# Substitutions in a minibinder against a Mut7-C RNAse domain-containing protein

Target, a Mut7-C RNAse domain-containing protein from Desulfobacterales: MGKSATIRFAADKNVGKLAKWLRLLGFDTLYESDAPKAGTTGFWEKDRIFLTRTKKRFLGHTGLQHHIFISSDRVADQLVEVIQTLGFVSADLRLFSRCIRCNQPIKTVGKEEVVASVPEYVWEIHDVFKSCGSCGRVYWPGSHIERSYKMITRLFS

Starting binder: DEELKEKLEKLIKAYEDLKKNPTEENKQAFKDAFDDFYEAFKEKYGNSPAFRRLVYYFVEVDDYVRFGFDEDDEDDFFEVSDQLISFLKRIIYQ

The predicted pose of the binder on its target:
């Protein structure tokens, strides 16, 4: 029975879309293809759960305490595999909390701070913005976050 | 800007190679060319109306570059990338 605040992942390069979605769901997820500059900082930490579609790596000795083999090609089904294996419910998720690009927490920023970084019509109709302090990417309710809600509804309905 | 034009030409070549044959090697070449171009474009145009109009396309393409695409979504990738490259040609070659 896991919670998003305590469960951390290490995602093999062959589950990139899964890594992106797990970050959207609020999970600390390191992605192997983001290496090596930033990826040398904790990818192989023992309490991360290794996610892979490669049976040799699933069965191999990574130094990580837990491995999950991801069998499906489709990311929606891959998410189901992770959710079912770890027993997550929708209340365990922390949407709108983590940068999908950098795996860093995002934080609320002032509307005037992002005027040059978002499309004009988005800035005009939205009042809530968050940004990643590492890469500067700006998030708002109608961006990838909205697609996340639709996927979440399918996964837990 | 001659440097930006050269980087765009390299990006277009890598993109056309990728469209013909979406191998992992060609995906990596496109990623490298895209990252190189995007960094230079942001530096020169990051505060411009041109960048603001294009930010959706850059972000969408960048997500595909970083997380990958496959048969299920490659048509969407090529559609957004075609649009981005078309806009870039008009801005940089004009």
């Amino acid at each position: 029975m896991g919670k998003s605040a305590t469960i951390r992942f290490a995602a093999d390069k062959n589950v990139g879309k899964l890594a992106k979605w797990l970050r959207l769901l609020g999970f600390d997820t390191l992605y192997e293809s983001d290496a090596p500059k930033a990826g040398t900082t904790g990818f192989w930490e023992k309490d991360r759960i290794f996610l892979t579609r490669t049976k040799k790596r699933f069965l191999g000795h990574t130094g990580l305490q837990h491995h999950i083999f991801i069998s499906s090609d489709r990311v929606a089904d891959q998410l189901v595999e992770v959710i079912q294996t770890l027993g997550f419910v929708s209340a365990d998720l922390r949407l709108f909390s983590r940068c999908i690009r950098c795996n860093q927490p995002i934080k609320t920023v002032g509307k005037e701070e992002v005027v040059a970084s978002v499309p004009e019509y988005v800035w005009e109709i939205h009042d809530v913005f968050k940004s990643c302090g590492s890469c500067g990417r700006v998030y708002w309710p109608g961006s990838h976050i909205e697609r996340s809600y639709k996927m979440i509804t399918r996964l837990f309905s | 800007d001659e440097e930006l034009k050269e980087k765009l030409e390299k990006l277009i070549k890598a993109y056309e190679d990728l469209k013909k044959n979406p191998t992992e090697e060609n995906k990596q070449a496109f990623k490298d060319a895209f990252d190189d171009f995007y960094e230079a474009f942001k530096e020169k145009y990051g505060n411009s109306p041109a960048f603001r109009r294009l930010v959706y396309y850059f972000v969408e393409v960048d997500d595909y570059v970083r997380f990958g695409f496959d048969e299920d979504d490659e048509d969407d990738f090529f559609e957004v990338s075609d649009q981005l490259i078309s806009f870039l040609k008009r801005i940089i070659y004009q």

All structures and outcomes here are computed predictions, not laboratory measurements.

## Helix 3 and its surroundings

Trial 1 makes G46K+Y56W+E60Y+D62Q in the starting binder, the initial template (the best design so far). Binder Y56 rests against target P119 and W140, E60 and D62 form salt bridges with target R147 and R101, and G46 has no stable contact. The combination is computed to be strongly unfavorable. No reliable pose emerges; removing two acids that face arginines may contribute.

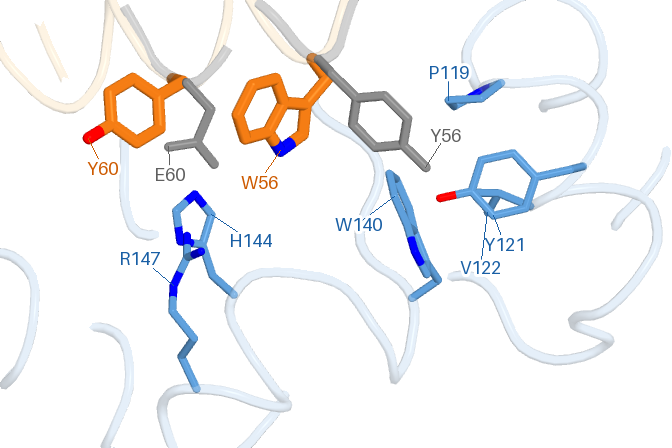
Y56W and E60Y overlaid on the template's pose, with old side chains gray, new ones orange and target residues, including P119, W140 and R147, blue. These views use one predicted model apiece and draw its polar contacts as dashes; the text counts only contacts that most of the models share.

Trial 2 introduces Y56T+D62Y+D63I+D72K. Besides the Y56 and D62 contacts, this affects D63, which pairs with target R137 and hydrogen-bonds to H144, and D72, which pairs with target R74. This set is also computed to be strongly unfavorable. The binder cannot be placed with confidence, plausibly because three salt bridges to target arginines are removed.

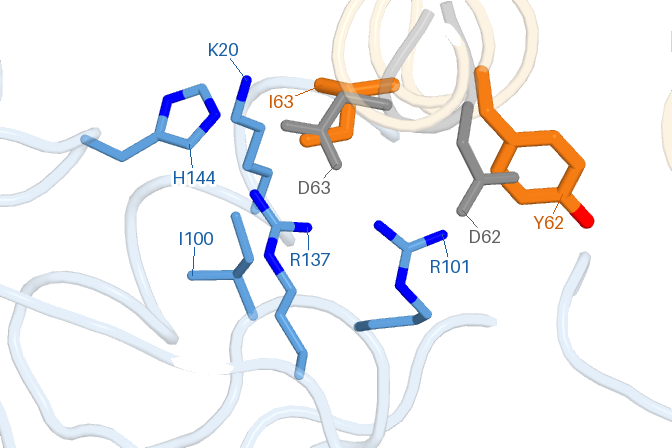
D62Y and D63I on the template's pose, near target R101, R137 and H144.

In trial 3, D62E lengthens the acid paired with target R101. The substitution is computed to be favorable and enters the template. E62 makes the same salt bridge, so the contacts alone do not explain the gain, though the extra methylene may allow better geometry.

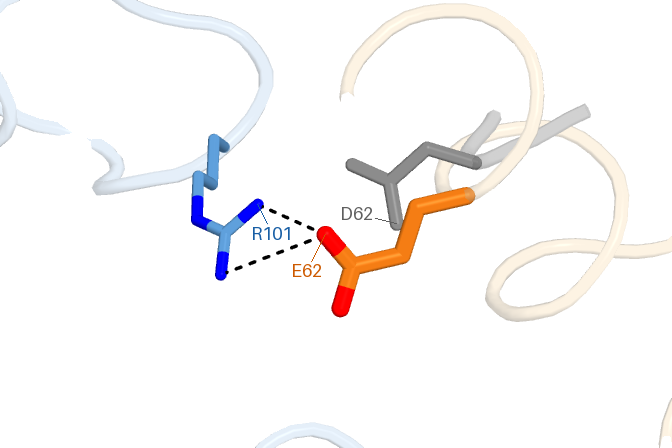
D62E beside target R101.

Trial 4 tests R66K. Binder R66 forms a salt bridge with target D34, hydrogen-bonds to the backbone of target R101 and lies against that residue despite their like charges. Lysine is computed to be unfavorable, and R66 stays. K66 keeps both polar bonds but loses the packing and approaches the positive target R23. Arginine's flat guanidinium group may fit this basic surface better.

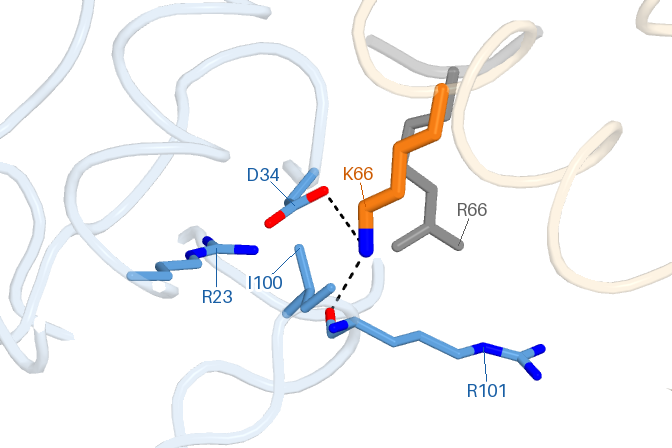
R66K among target R23, D34, I100 and R101.

Trial 5 combines Y56W+E60G+D76S+Q83R. In the template, Y56 grazes target P119 and W140, E60 hydrogen-bonds to target H144, and binder D76 and Q83 make no lasting contact. Together they are computed to be highly unfavorable, and none is kept. The pose is uncertain. Glycine removes a hydrogen-bonding side chain and could weaken helix 3, but its effect is not isolated.

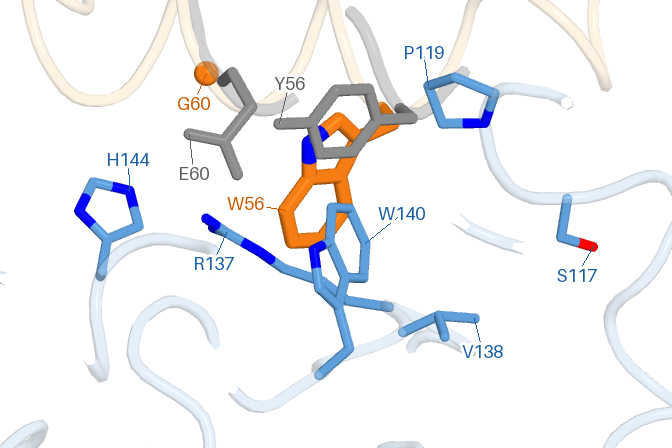
Y56W and E60G on the template's pose, near target P119, W140 and H144.

## Position 59 and the acids around the loop

Trial 6 makes V59N, where the valine packs against target R137. Asparagine is computed to be favorable and joins E62 in the template. N59 preserves that packing and adds a hydrogen bond to target R101. The benefit probably comes from engaging both arginines.

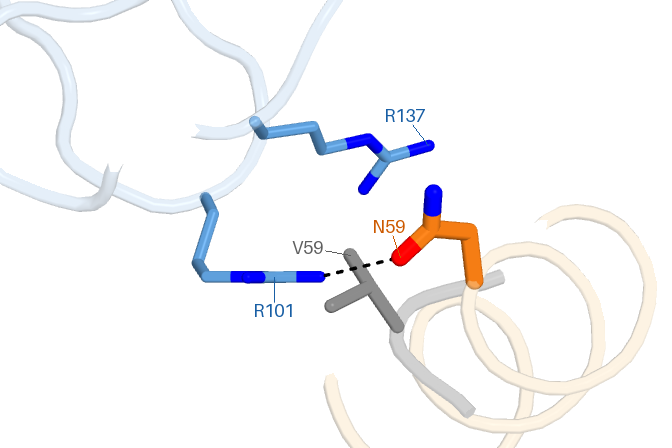
V59N with target R101 and R137.

Trial 7 applies Y56W+N59K+D70E+D73V. Binder Y56 lightly touches target P119, W140 and S143, N59 engages the two arginines, and binder D70 and D73 both pair with target K17. The variant is computed to be strongly unfavorable and is dropped. It has no dependable pose. A lysine beside two arginines and the loss of an acid near K17 are both possible causes.

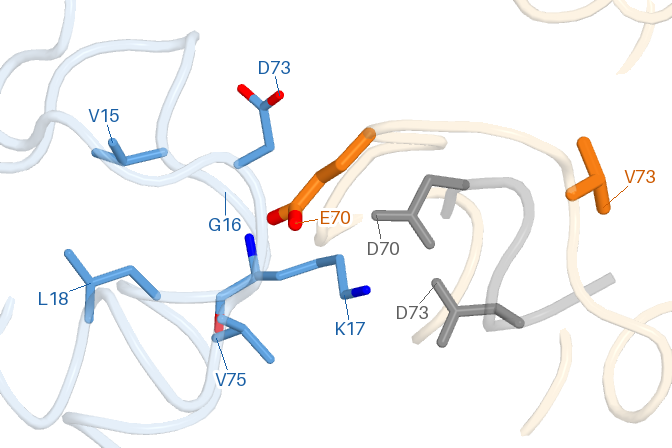
Binder D70E and D73V on the template's pose, near target G16, K17 and V75.

In trial 8, N59D puts a charge on the side chain that contacts target R101 and R137. This is computed to be unfavorable, so N59 remains. D59 forms salt bridges with both arginines, but the pose shifts. Binder R52 loses its hydrogen bond to the backbone of target V115 and V55 leaves target P119, while Y56 gains packing against target W140. The new ion pairs may not repay the cost of desolvating an acid and repositioning the helix.

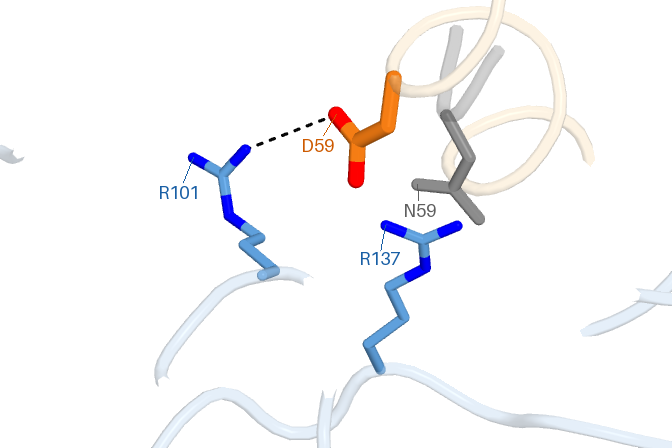
N59D with target R101 and R137.

## The ends and middle of helix 3

Trial 9 examines F67L. Binder F67 nestles against target G16, K20, Y31 and I100, and its backbone hydrogen-bonds to that of target K17. This single substitution is computed to be strongly unfavorable, and F67 is retained. L67 still touches G16, K20 and Y31 but loses I100 and the backbone bond. The pose shifts, trading the binder's R52 bond to target V115 and its V55 packing for Y56 packing against target P119 and W140. Leucine seems unable to fill the site as the larger, flat ring does.

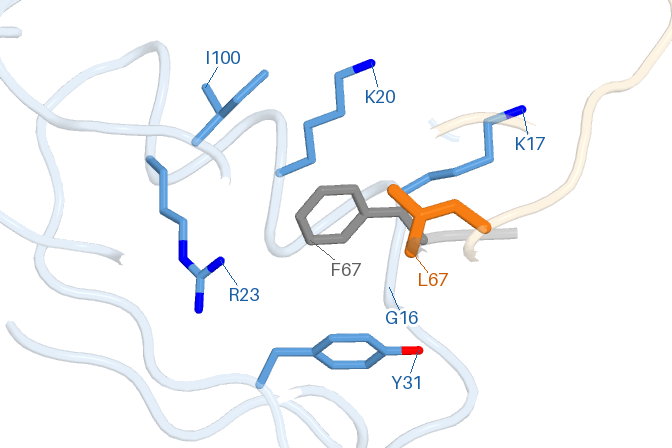
F67L among target G16, K17, K20, Y31 and I100.

Trial 10, F51Y, adds a hydroxyl to a helix 3 residue with no persistent target contact. The effect is computed to be about neutral, and the template is unchanged. Y51 does not engage the target either. The salt bridge from binder R66 to target D34 disappears without evident cost.

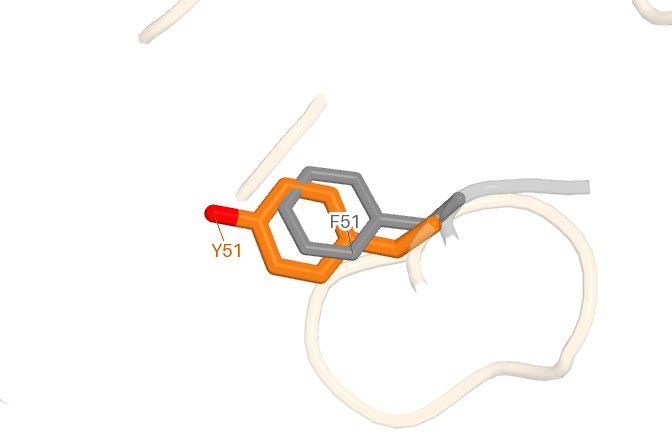
F51Y, with no target residue near enough to draw.

Trial 11 makes R52L+R66Q+G68D+D70V. Binder R52 hydrogen-bonds to the target backbone at V115 and V118 and packs against A116 and E120. Binder R66 pairs with target D34, while G68 brushes target K17 and D70 pairs with it. The set is computed to be highly unfavorable and is discarded. No clear pose results, perhaps because polar contacts are removed at both ends of the helix.

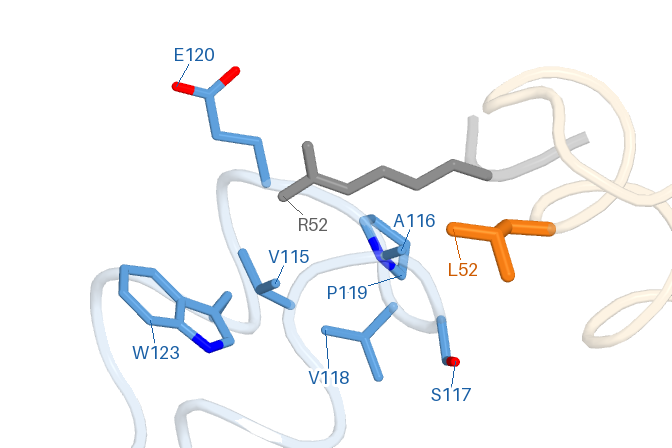
R52L on the template's pose, near target V115, A116, V118 and E120.

In trial 12, N59F replaces the amide contacting target R101 and R137 with an aromatic ring. The exchange is computed to be roughly neutral, and N59 stays. F59 packs against both arginines, Y56 gains target W140 and E60 pairs with target R137, which may offset the lost hydrogen bond. The R52 and V55 contacts lost with N59D are lost here too, so they alone are unlikely to explain the aspartate's penalty.

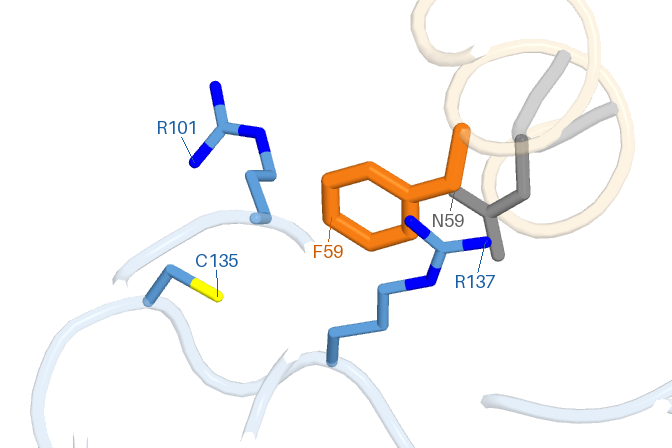
N59F with target R101, C135 and R137.

Trial 13 uses D63A to truncate the acid paired with target R137. Alanine is computed to be strongly unfavorable and is not adopted. A63 only grazes target I100, and binder F67 loses its packing there. D63 thus appears both to supply a key salt bridge and to help seat F67, one helical turn away.

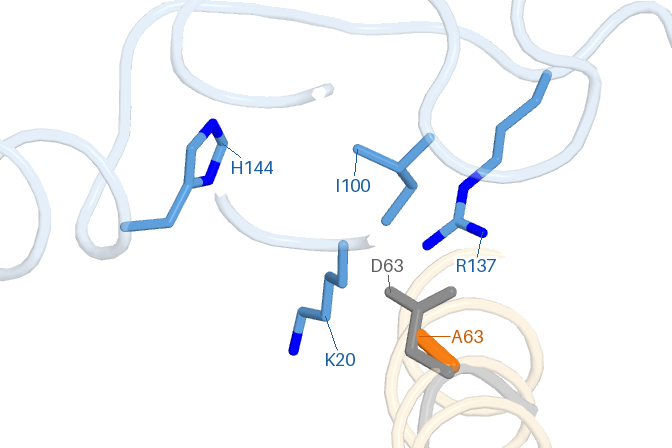
D63A among target K20, I100, R137 and H144.

Trial 14 introduces E62L+R66L+F67L+D73P. Binder E62, R66 and D73 pair with target R101, D34 and K17, respectively, and F67 occupies the site by target Y31 and I100. The result is computed to be strongly unfavorable, leaving the template as it is. No trustworthy pose is found. F67L is costly even alone, and removing three charged partners probably compounds it.

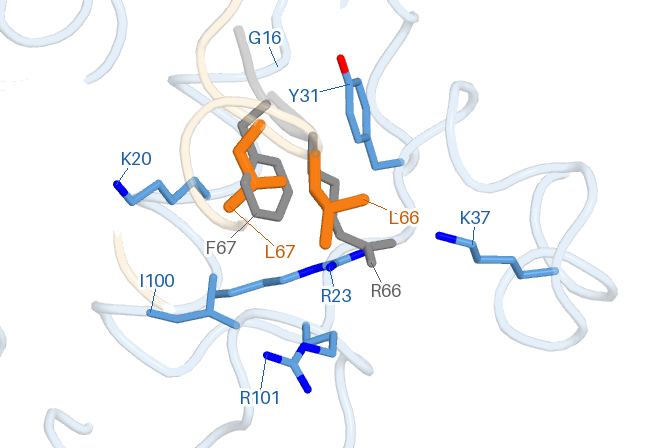
F67L and R66L on the template's pose, near target K20, Y31, I100 and R101.

## The start of helix 4

Trial 15 combines E6K+D72E+I92V+Y93F. Of these binder residues, only D72 steadily contacts the target, through a salt bridge with R74. The combination is computed to be favorable, and all four substitutions enter the template. E72 reaches both target K17 and R74, while the other three still make no stable contact. The longer acid is the likeliest explanation, although it is not tested alone.

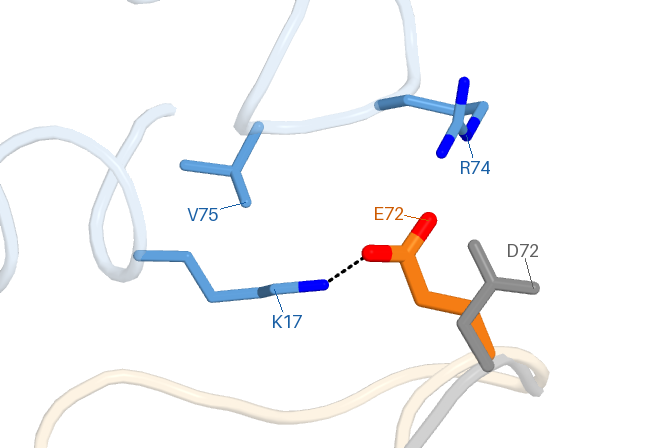
D72E with target K17, R74 and V75.

Trial 16 makes E71P at a helix 4 position without a lasting target contact. Proline is computed to be unfavorable, so E71 is kept. P71 has no stable contact either, leaving the result unexplained by contacts. It may constrain the backbone carrying the neighboring acids, or the lost negative charge may matter.

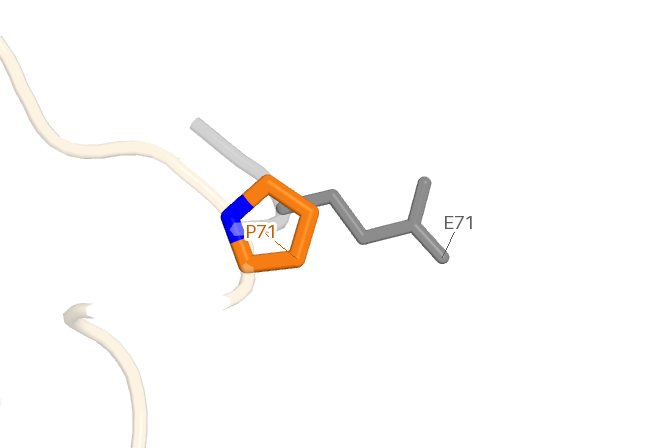
E71P, with no target residue near enough to draw.

## The whole interface

The best design is that of trial 15, carrying E6K+V59N+D62E+D72E+I92V+Y93F. It is computed to be far more favorable than the start, and its interface is predicted with confidence.

Final binder: DEELKKKLEKLIKAYEDLKKNPTEENKQAFKDAFDDFYEAFKEKYGNSPAFRRLVYYFNEVEDYVRFGFDEEDEDDFFEVSDQLISFLKRIVFQ

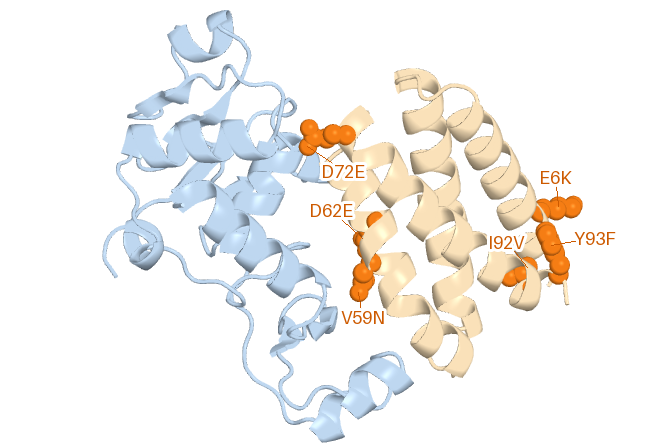
The final complex, with the target pale blue, the binder pale orange and side chains that differ from the start as orange spheres.

The predictions favor a binder that presents acids to this basic target surface around an aromatic anchor. The clearest requirements are binder F67, against target G16, K20, Y31 and I100, and binder D63, paired with target R137. Glutamate is preferred to aspartate at position 62, and arginine to lysine at 66. Position 59 does best with an uncharged side chain reaching both target R101 and R137, either asparagine or phenylalanine.

Binder D70, E72 and D73 surround target K17, with E72 also reaching R74. Binder E60 meets target H144 and R147, and R52 and V55 lie along the target loop from A116 to P119. None of these positions is tested singly.

The predictions argue against shrinking F67 or D63, placing aspartate at 59 or proline at 71, and removing several charged contacts at once.